# Refining a nanobody against an HTH hxlR-type protein

The target is an HTH hxlR-type domain-containing protein from Sphingomonadaceae.

Target sequence: MSPSDRAFSSGVTTPRDPLGLLEGRWILQILLRLKDNDLRFSDLRAALPAISANVLAQRMRDLEAAGLVRRLYLPPPAASQVYALAPSADSLRPALEYLAHWRARHRARAHQEPA

Starting nanobody, numbered sequentially along the chain: EVQLLESGGGLVQPGGSLRLSCAASGFTFSNYAMSWVRQAPGKGPEWVSGILKSGDDTYYADSVQGRFTISRDNSKNTLYLQMNSLRAEDTAVYYCARFPPVTGGGYLLGNDPESRGQGTLVTVSS

All structures and binding effects here are computed estimates that only experiments could confirm.

Round 1. What does Y107V, a smaller side chain in the nanobody's CDR3 loop, do? Result: it is predicted to weaken binding. Tyr107 rests against the target's Tyr73, whereas the valine variant cannot be placed on the target with confidence. A short, branched side chain may be a poor substitute for the ring in this starting design.

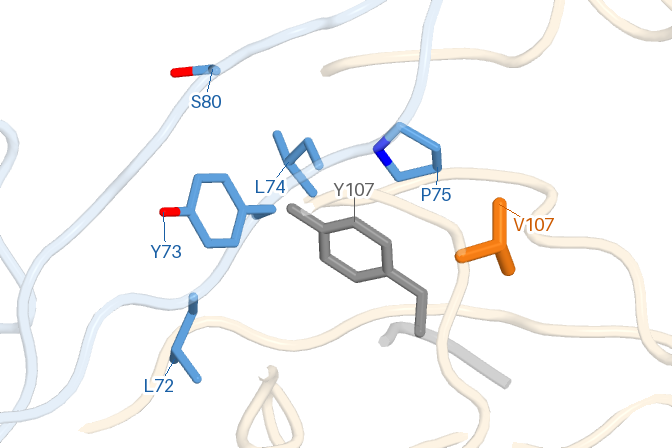
Y107V near target Leu72, Tyr73 and Leu74, with the old side chain gray, the new one orange and target residues blue. These views use one predicted model apiece and draw its polar contacts as dashes; some don't hold up in repeat predictions, and the text doesn't count them.

Round 2. How does P100Y, which puts an aromatic ring in CDR3, fare? Result: it ranks lower than the starting design. Pro100 lies against the target's Leu72, and with tyrosine there is no reliable model of the complex. Added bulk or the loss of proline's backbone restraint could be responsible.

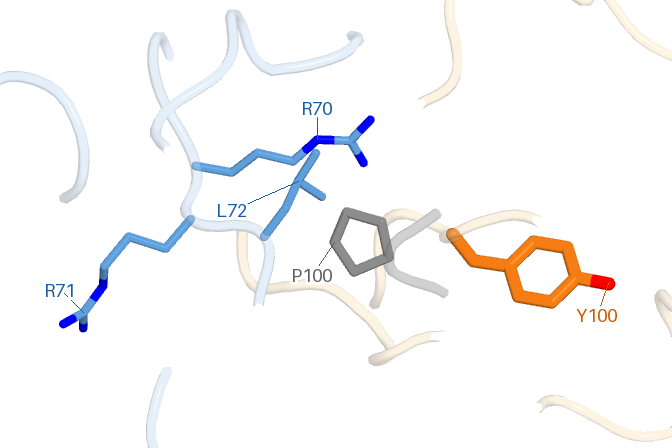
P100Y beside target Arg70, Arg71 and Leu72.

Round 3. What if Y107F removes only the hydroxyl of this CDR3 tyrosine? Result: the variant is less likely to bind, by the model. Phenylalanine retains the ring that meets the target's Tyr73, yet the nanobody's placement becomes uncertain. Tyr107 shows no hydrogen bond to the target, so the contacts leave this unexplained.

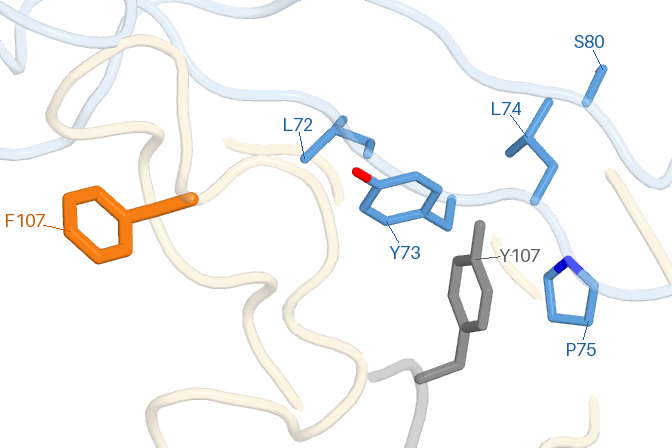
Y107F laid onto the earlier pose, near target Tyr73, Pro75 and Ser80.

Round 4. Does a positive charge suit CDR1, as in Y32R? Result: the replacement is predicted to diminish binding. Tyr32 touches the target's Pro87 and Asp90 and hydrogen-bonds to the latter. Arginine could in principle pair with that aspartate, but no dependable binding arrangement emerges.

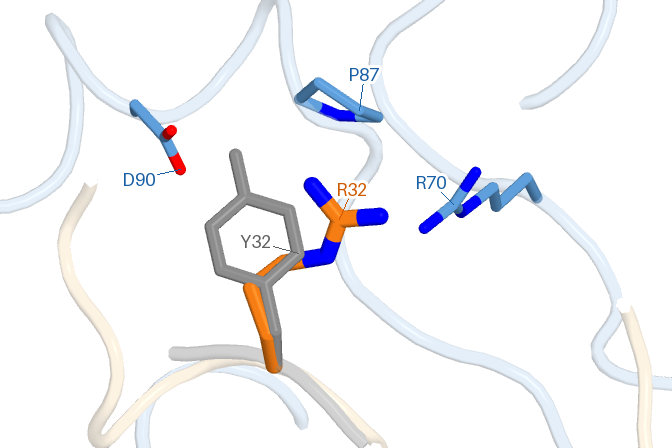
Y32R laid onto the earlier pose, with target Arg70, Pro87 and Asp90.

Round 5. What about lysine at the same site, Y32K? Result: it scores below the starting design, which remains the running best. The complex is again uncertain, with nothing clearly replacing tyrosine's contacts to target Pro87 and Asp90. The target's Arg70 is nearby, so repulsion may count against both positive side chains.

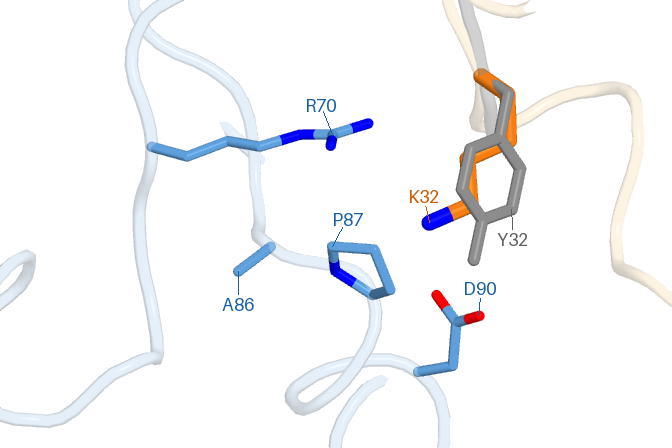
Y32K laid onto the earlier pose, with target Arg70, Ala86, Pro87 and Asp90.

Round 6. What happens when P101E brings a negative charge into CDR3? Result: it is predicted to boost binding greatly, and becomes the running best. Pro101 only grazes the target's Arg70, while Glu101 lies against it and forms a salt bridge. Elsewhere, the nanobody's Tyr32 now meets Arg70, its Phe99 meets target Tyr73, and its Pro100 makes a backbone-to-backbone hydrogen bond with Tyr73. Charge pairing probably helps, and removing proline may also let the loop settle along the target's strand.

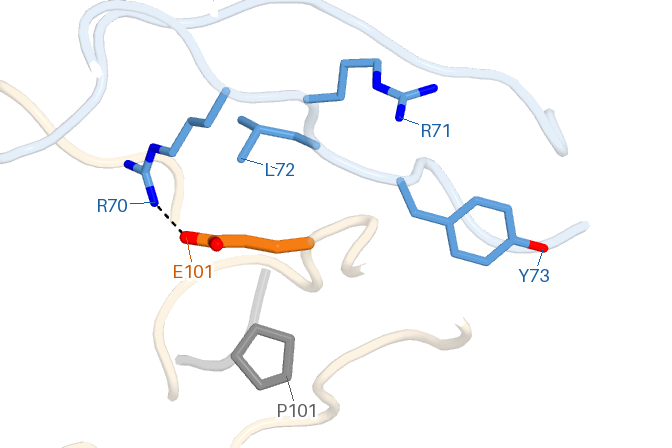
P101E with the old binder laid onto the new pose, beside target Arg70, Arg71, Leu72 and Tyr73.

Round 7. How does the shorter, neutral side chain of K53N do in CDR2? Result: it ranks lower than the running best. Lys53 reaches along the target's Asp36, Asn37 and Asp38, forming a salt bridge with Asp38 and a hydrogen bond to the backbone of Leu34. Asparagine contacts only Asp38, hydrogen-bonding without the charge pair. The nanobody's Tyr32 and Tyr59 also lose touch with target Pro87 and Ala78, respectively. This acidic loop seems to suit lysine's length and charge, despite the target's nearby Arg93.

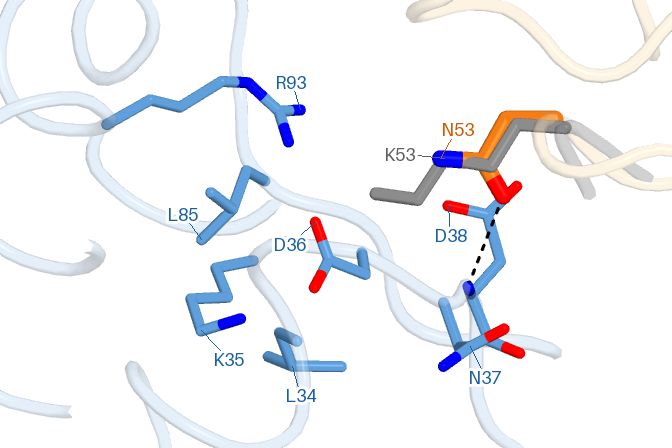
K53N among target Leu34, Asp36, Asn37, Asp38 and Arg93.

Round 8. What comes of F99L, trading a CDR3 ring for a branched aliphatic side chain? Result: it scores above the running best and is carried forward with Glu101. Leucine touches the same target residues as phenylalanine: Leu72, Tyr73 and Leu74. The contacts alone do not explain the gain, though leucine may fit this hydrophobic stretch more comfortably.

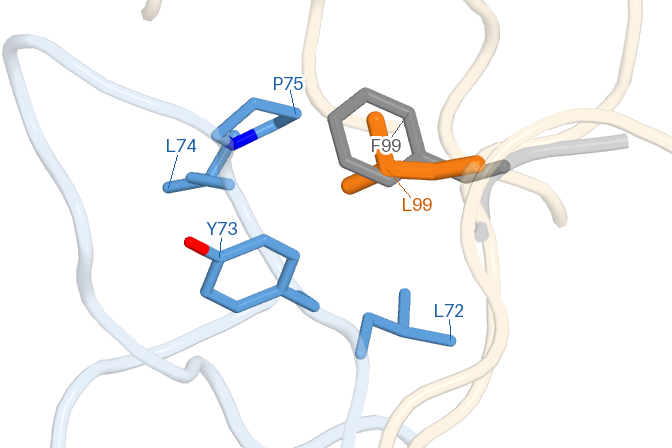
F99L against target Leu72, Tyr73, Leu74 and Pro75.

Round 9. Does Y107P, a proline in CDR3, change the picture? Result: it ranks about level with the running best and is not kept. Proline touches the target's Tyr73 as tyrosine does, while the nanobody's Glu101 loses contact with target Leu72. An aromatic ring seems dispensable here, although valine and phenylalanine were tested before Glu101 and Leu99 were present, which limits the comparison.

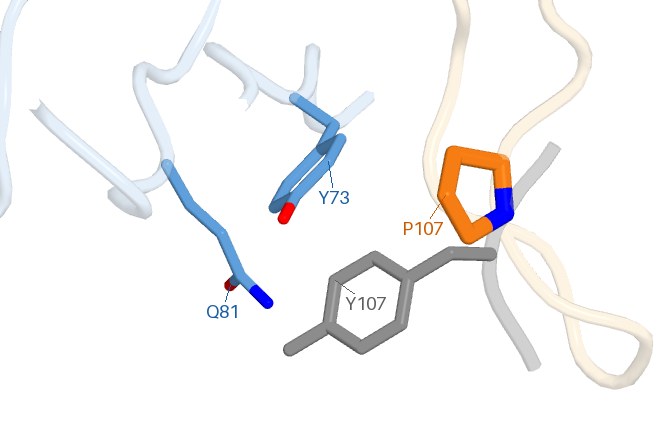
Y107P beside target Tyr73 and Gln81.

Round 10. How does unbranched methionine, L99M, compare in CDR3? Result: the variant is far less likely to bind, by the model. Leu99 sits against target Leu72, Tyr73 and Leu74, but methionine yields no trustworthy placement. Hydrophobicity alone appears insufficient, and leucine's compact shape may matter.

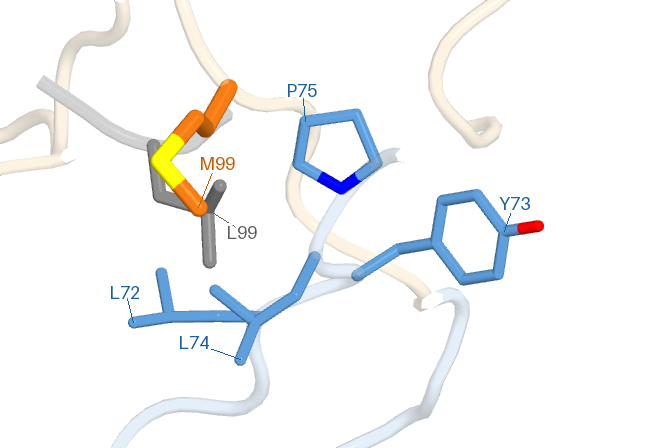
L99M near target Leu72, Tyr73, Leu74 and Pro75.

Round 11. What does a negative charge in CDR1, Y32D, do? Result: it is predicted to strengthen binding, and joins Leu99 and Glu101 in the running best. By this stage Tyr32 simply leans on the target's Arg70, whereas Asp32 forms a salt bridge with it. Charge complementarity would explain both this gain and the earlier losses with arginine and lysine, though those were made in the starting design.

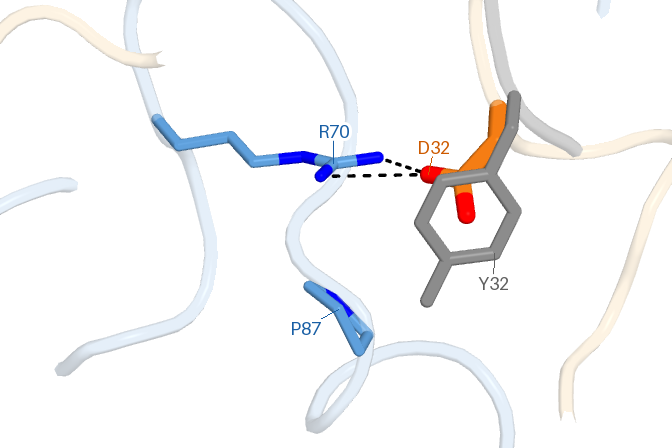
Y32D beside target Arg70 and Pro87.

Round 12. What is the effect of L52W, a much larger side chain in CDR2? Result: it ranks far lower than the running best. Leu52 nestles against the target's Asp38 and Val82, and the tryptophan variant has no well-defined position on the target. The indole ring may be too large for this space.

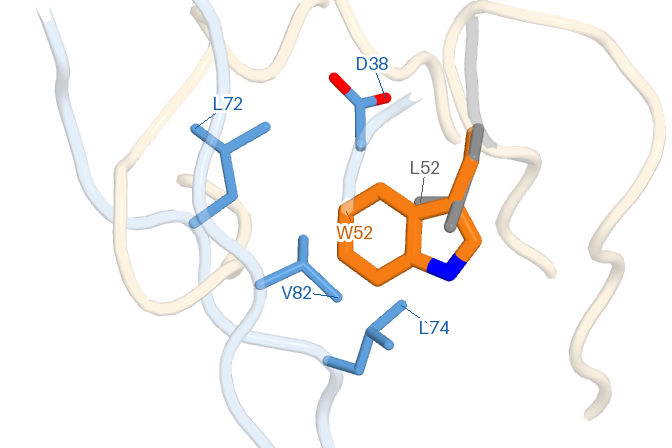
L52W laid onto the earlier pose, with target Asp38, Leu72, Leu74 and Val82.

Round 13. With Asp32 in place, what does restoring the CDR3 phenylalanine through L99F do? Result: it scores below the running best. Both side chains again touch target Leu72, Tyr73 and Leu74. The agreement with round 8 suggests a consistent preference for leucine's shape, even though the contact partners are the same.

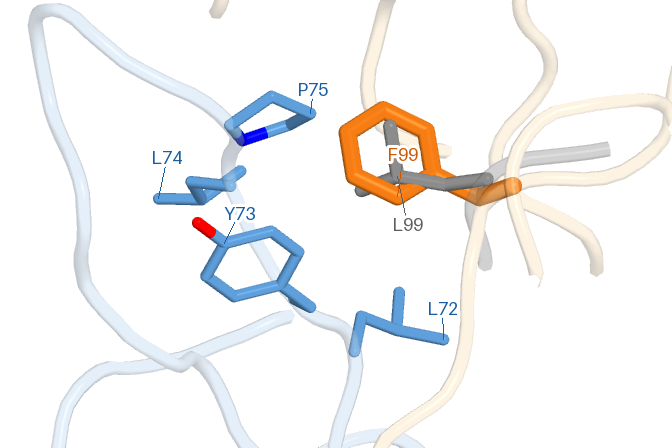
L99F against target Leu72, Tyr73, Leu74 and Pro75.

Round 14. What follows when P100R puts a long, charged side chain in CDR3? Result: predicted binding is essentially unchanged, and Pro100 stays. Arginine keeps the backbone-to-backbone hydrogen bond with target Tyr73, while the nanobody's Asn31 loses its hydrogen bond to target Arg93. A contact made through the backbone may explain the tolerance. The less favorable tyrosine was tried before that bond had formed.

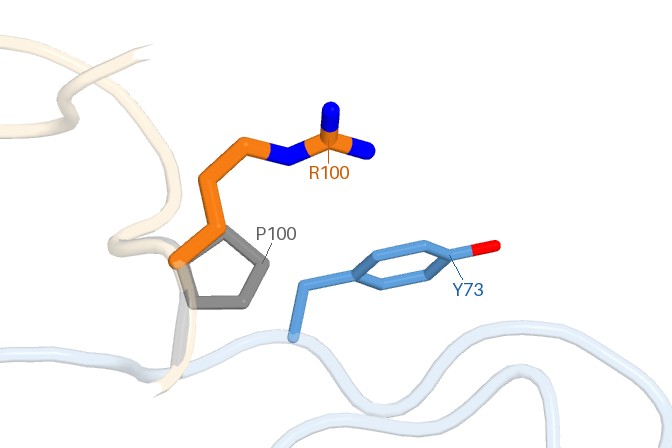
P100R beside target Tyr73.

Round 15. How does L99Y, a ring bearing a hydroxyl, fare in CDR3? Result: it is predicted to weaken binding sharply. Tyrosine keeps leucine's contact with target Leu72 but loses Tyr73 and Leu74. The backbone hydrogen bonds from nanobody Pro100 to target Tyr73 and from nanobody Val102 to target Arg71 disappear, as does Glu101's packing against target Arg70. The larger, more polar side chain may push the loop away from the strand.

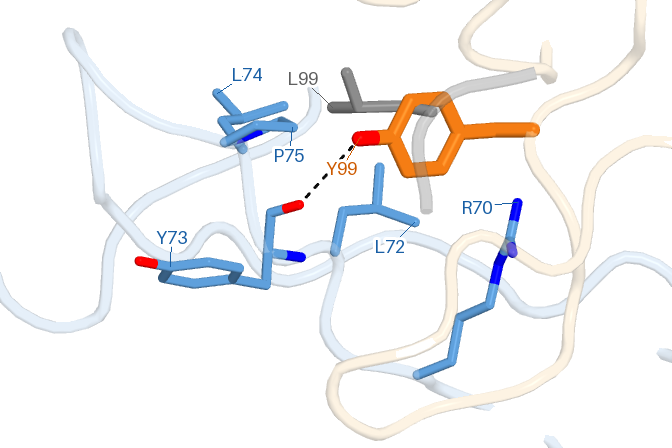
L99Y with target Arg70, Leu72, Tyr73 and Leu74.

Round 16. What about a positive charge in CDR2, through L52K? Result: by the model, this variant is much less likely to bind. Leu52 contacts target Asp38 and Val82, and although lysine might pair with the aspartate, no convincing complex emerges. Together with the tryptophan result, this suggests a site suited to a moderately sized nonpolar residue.

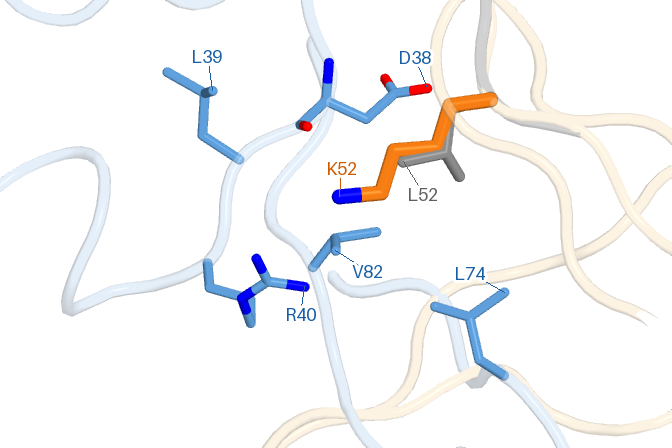
L52K laid onto the earlier pose, with target Asp38, Arg40, Leu74 and Val82.

Round 17. What happens when E101F exchanges the CDR3 glutamate for an aromatic ring? Result: it scores far below the running best. Phenylalanine still touches target Leu72 but gives up both the packing and the salt bridge with Arg70. The nanobody's Tyr107 regains contact with target Tyr73, apparently too little to compensate. This suggests that glutamate contributes more than the mere absence of proline.

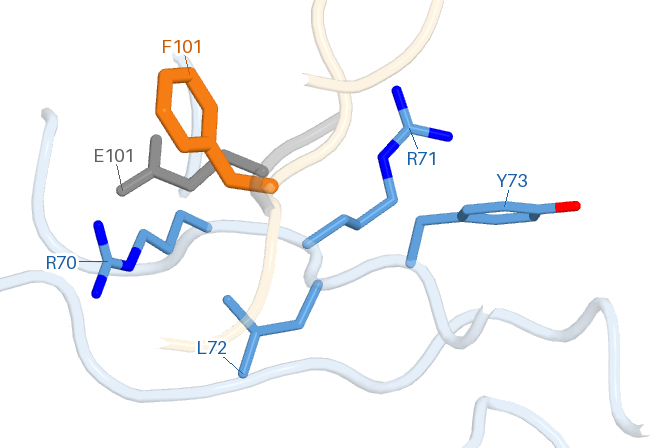
E101F beside target Arg70, Arg71, Leu72 and Tyr73.

The best design overall carries Y32D, F99L and P101E. It ranks far higher than the starting nanobody, and its interface is predicted with confidence.

Final sequence: EVQLLESGGGLVQPGGSLRLSCAASGFTFSNDAMSWVRQAPGKGPEWVSGILKSGDDTYYADSVQGRFTISRDNSKNTLYLQMNSLRAEDTAVYYCARLPEVTGGGYLLGNDPESRGQGTLVTVSS

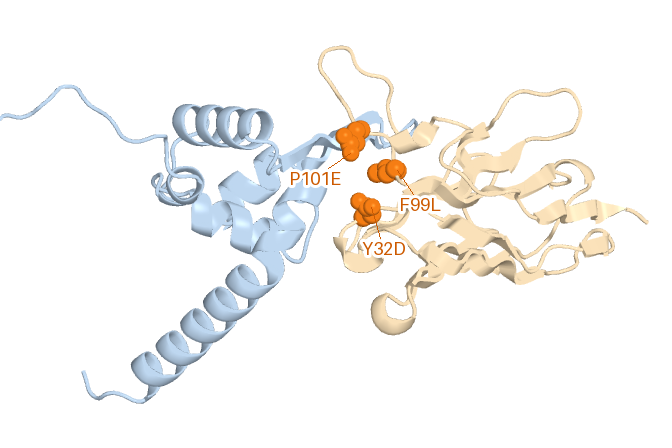
The final complex, with the target pale blue, the binder pale orange and the side chains changed by Y32D, F99L and P101E as orange spheres.

What does this target want from a binder? The predictions favor acidic side chains at nanobody positions 32 and 101, both forming salt bridges with target Arg70. They also favor a CDR3 that runs along the target's strand, with Leu99 against Leu72, Tyr73 and Leu74, and the backbones of Pro100 and Val102 hydrogen-bonded to target Tyr73 and Arg71. In CDR2, they favor a medium-sized hydrophobic residue at 52 and a long, positive one at 53, facing the target's acidic loop around Asp38.

The nanobody's Asn31, Trp47 and Tyr59 add further modelled contacts, but like Val102 they were never varied. Positions 100 and 107 each tolerate a replacement in designs carrying Leu99 and Glu101, without a predicted gain. The model argues against positive charge at 32, tryptophan or lysine at 52, a short neutral residue at 53, aromatic rings or methionine at 99, and giving up the acid at 101.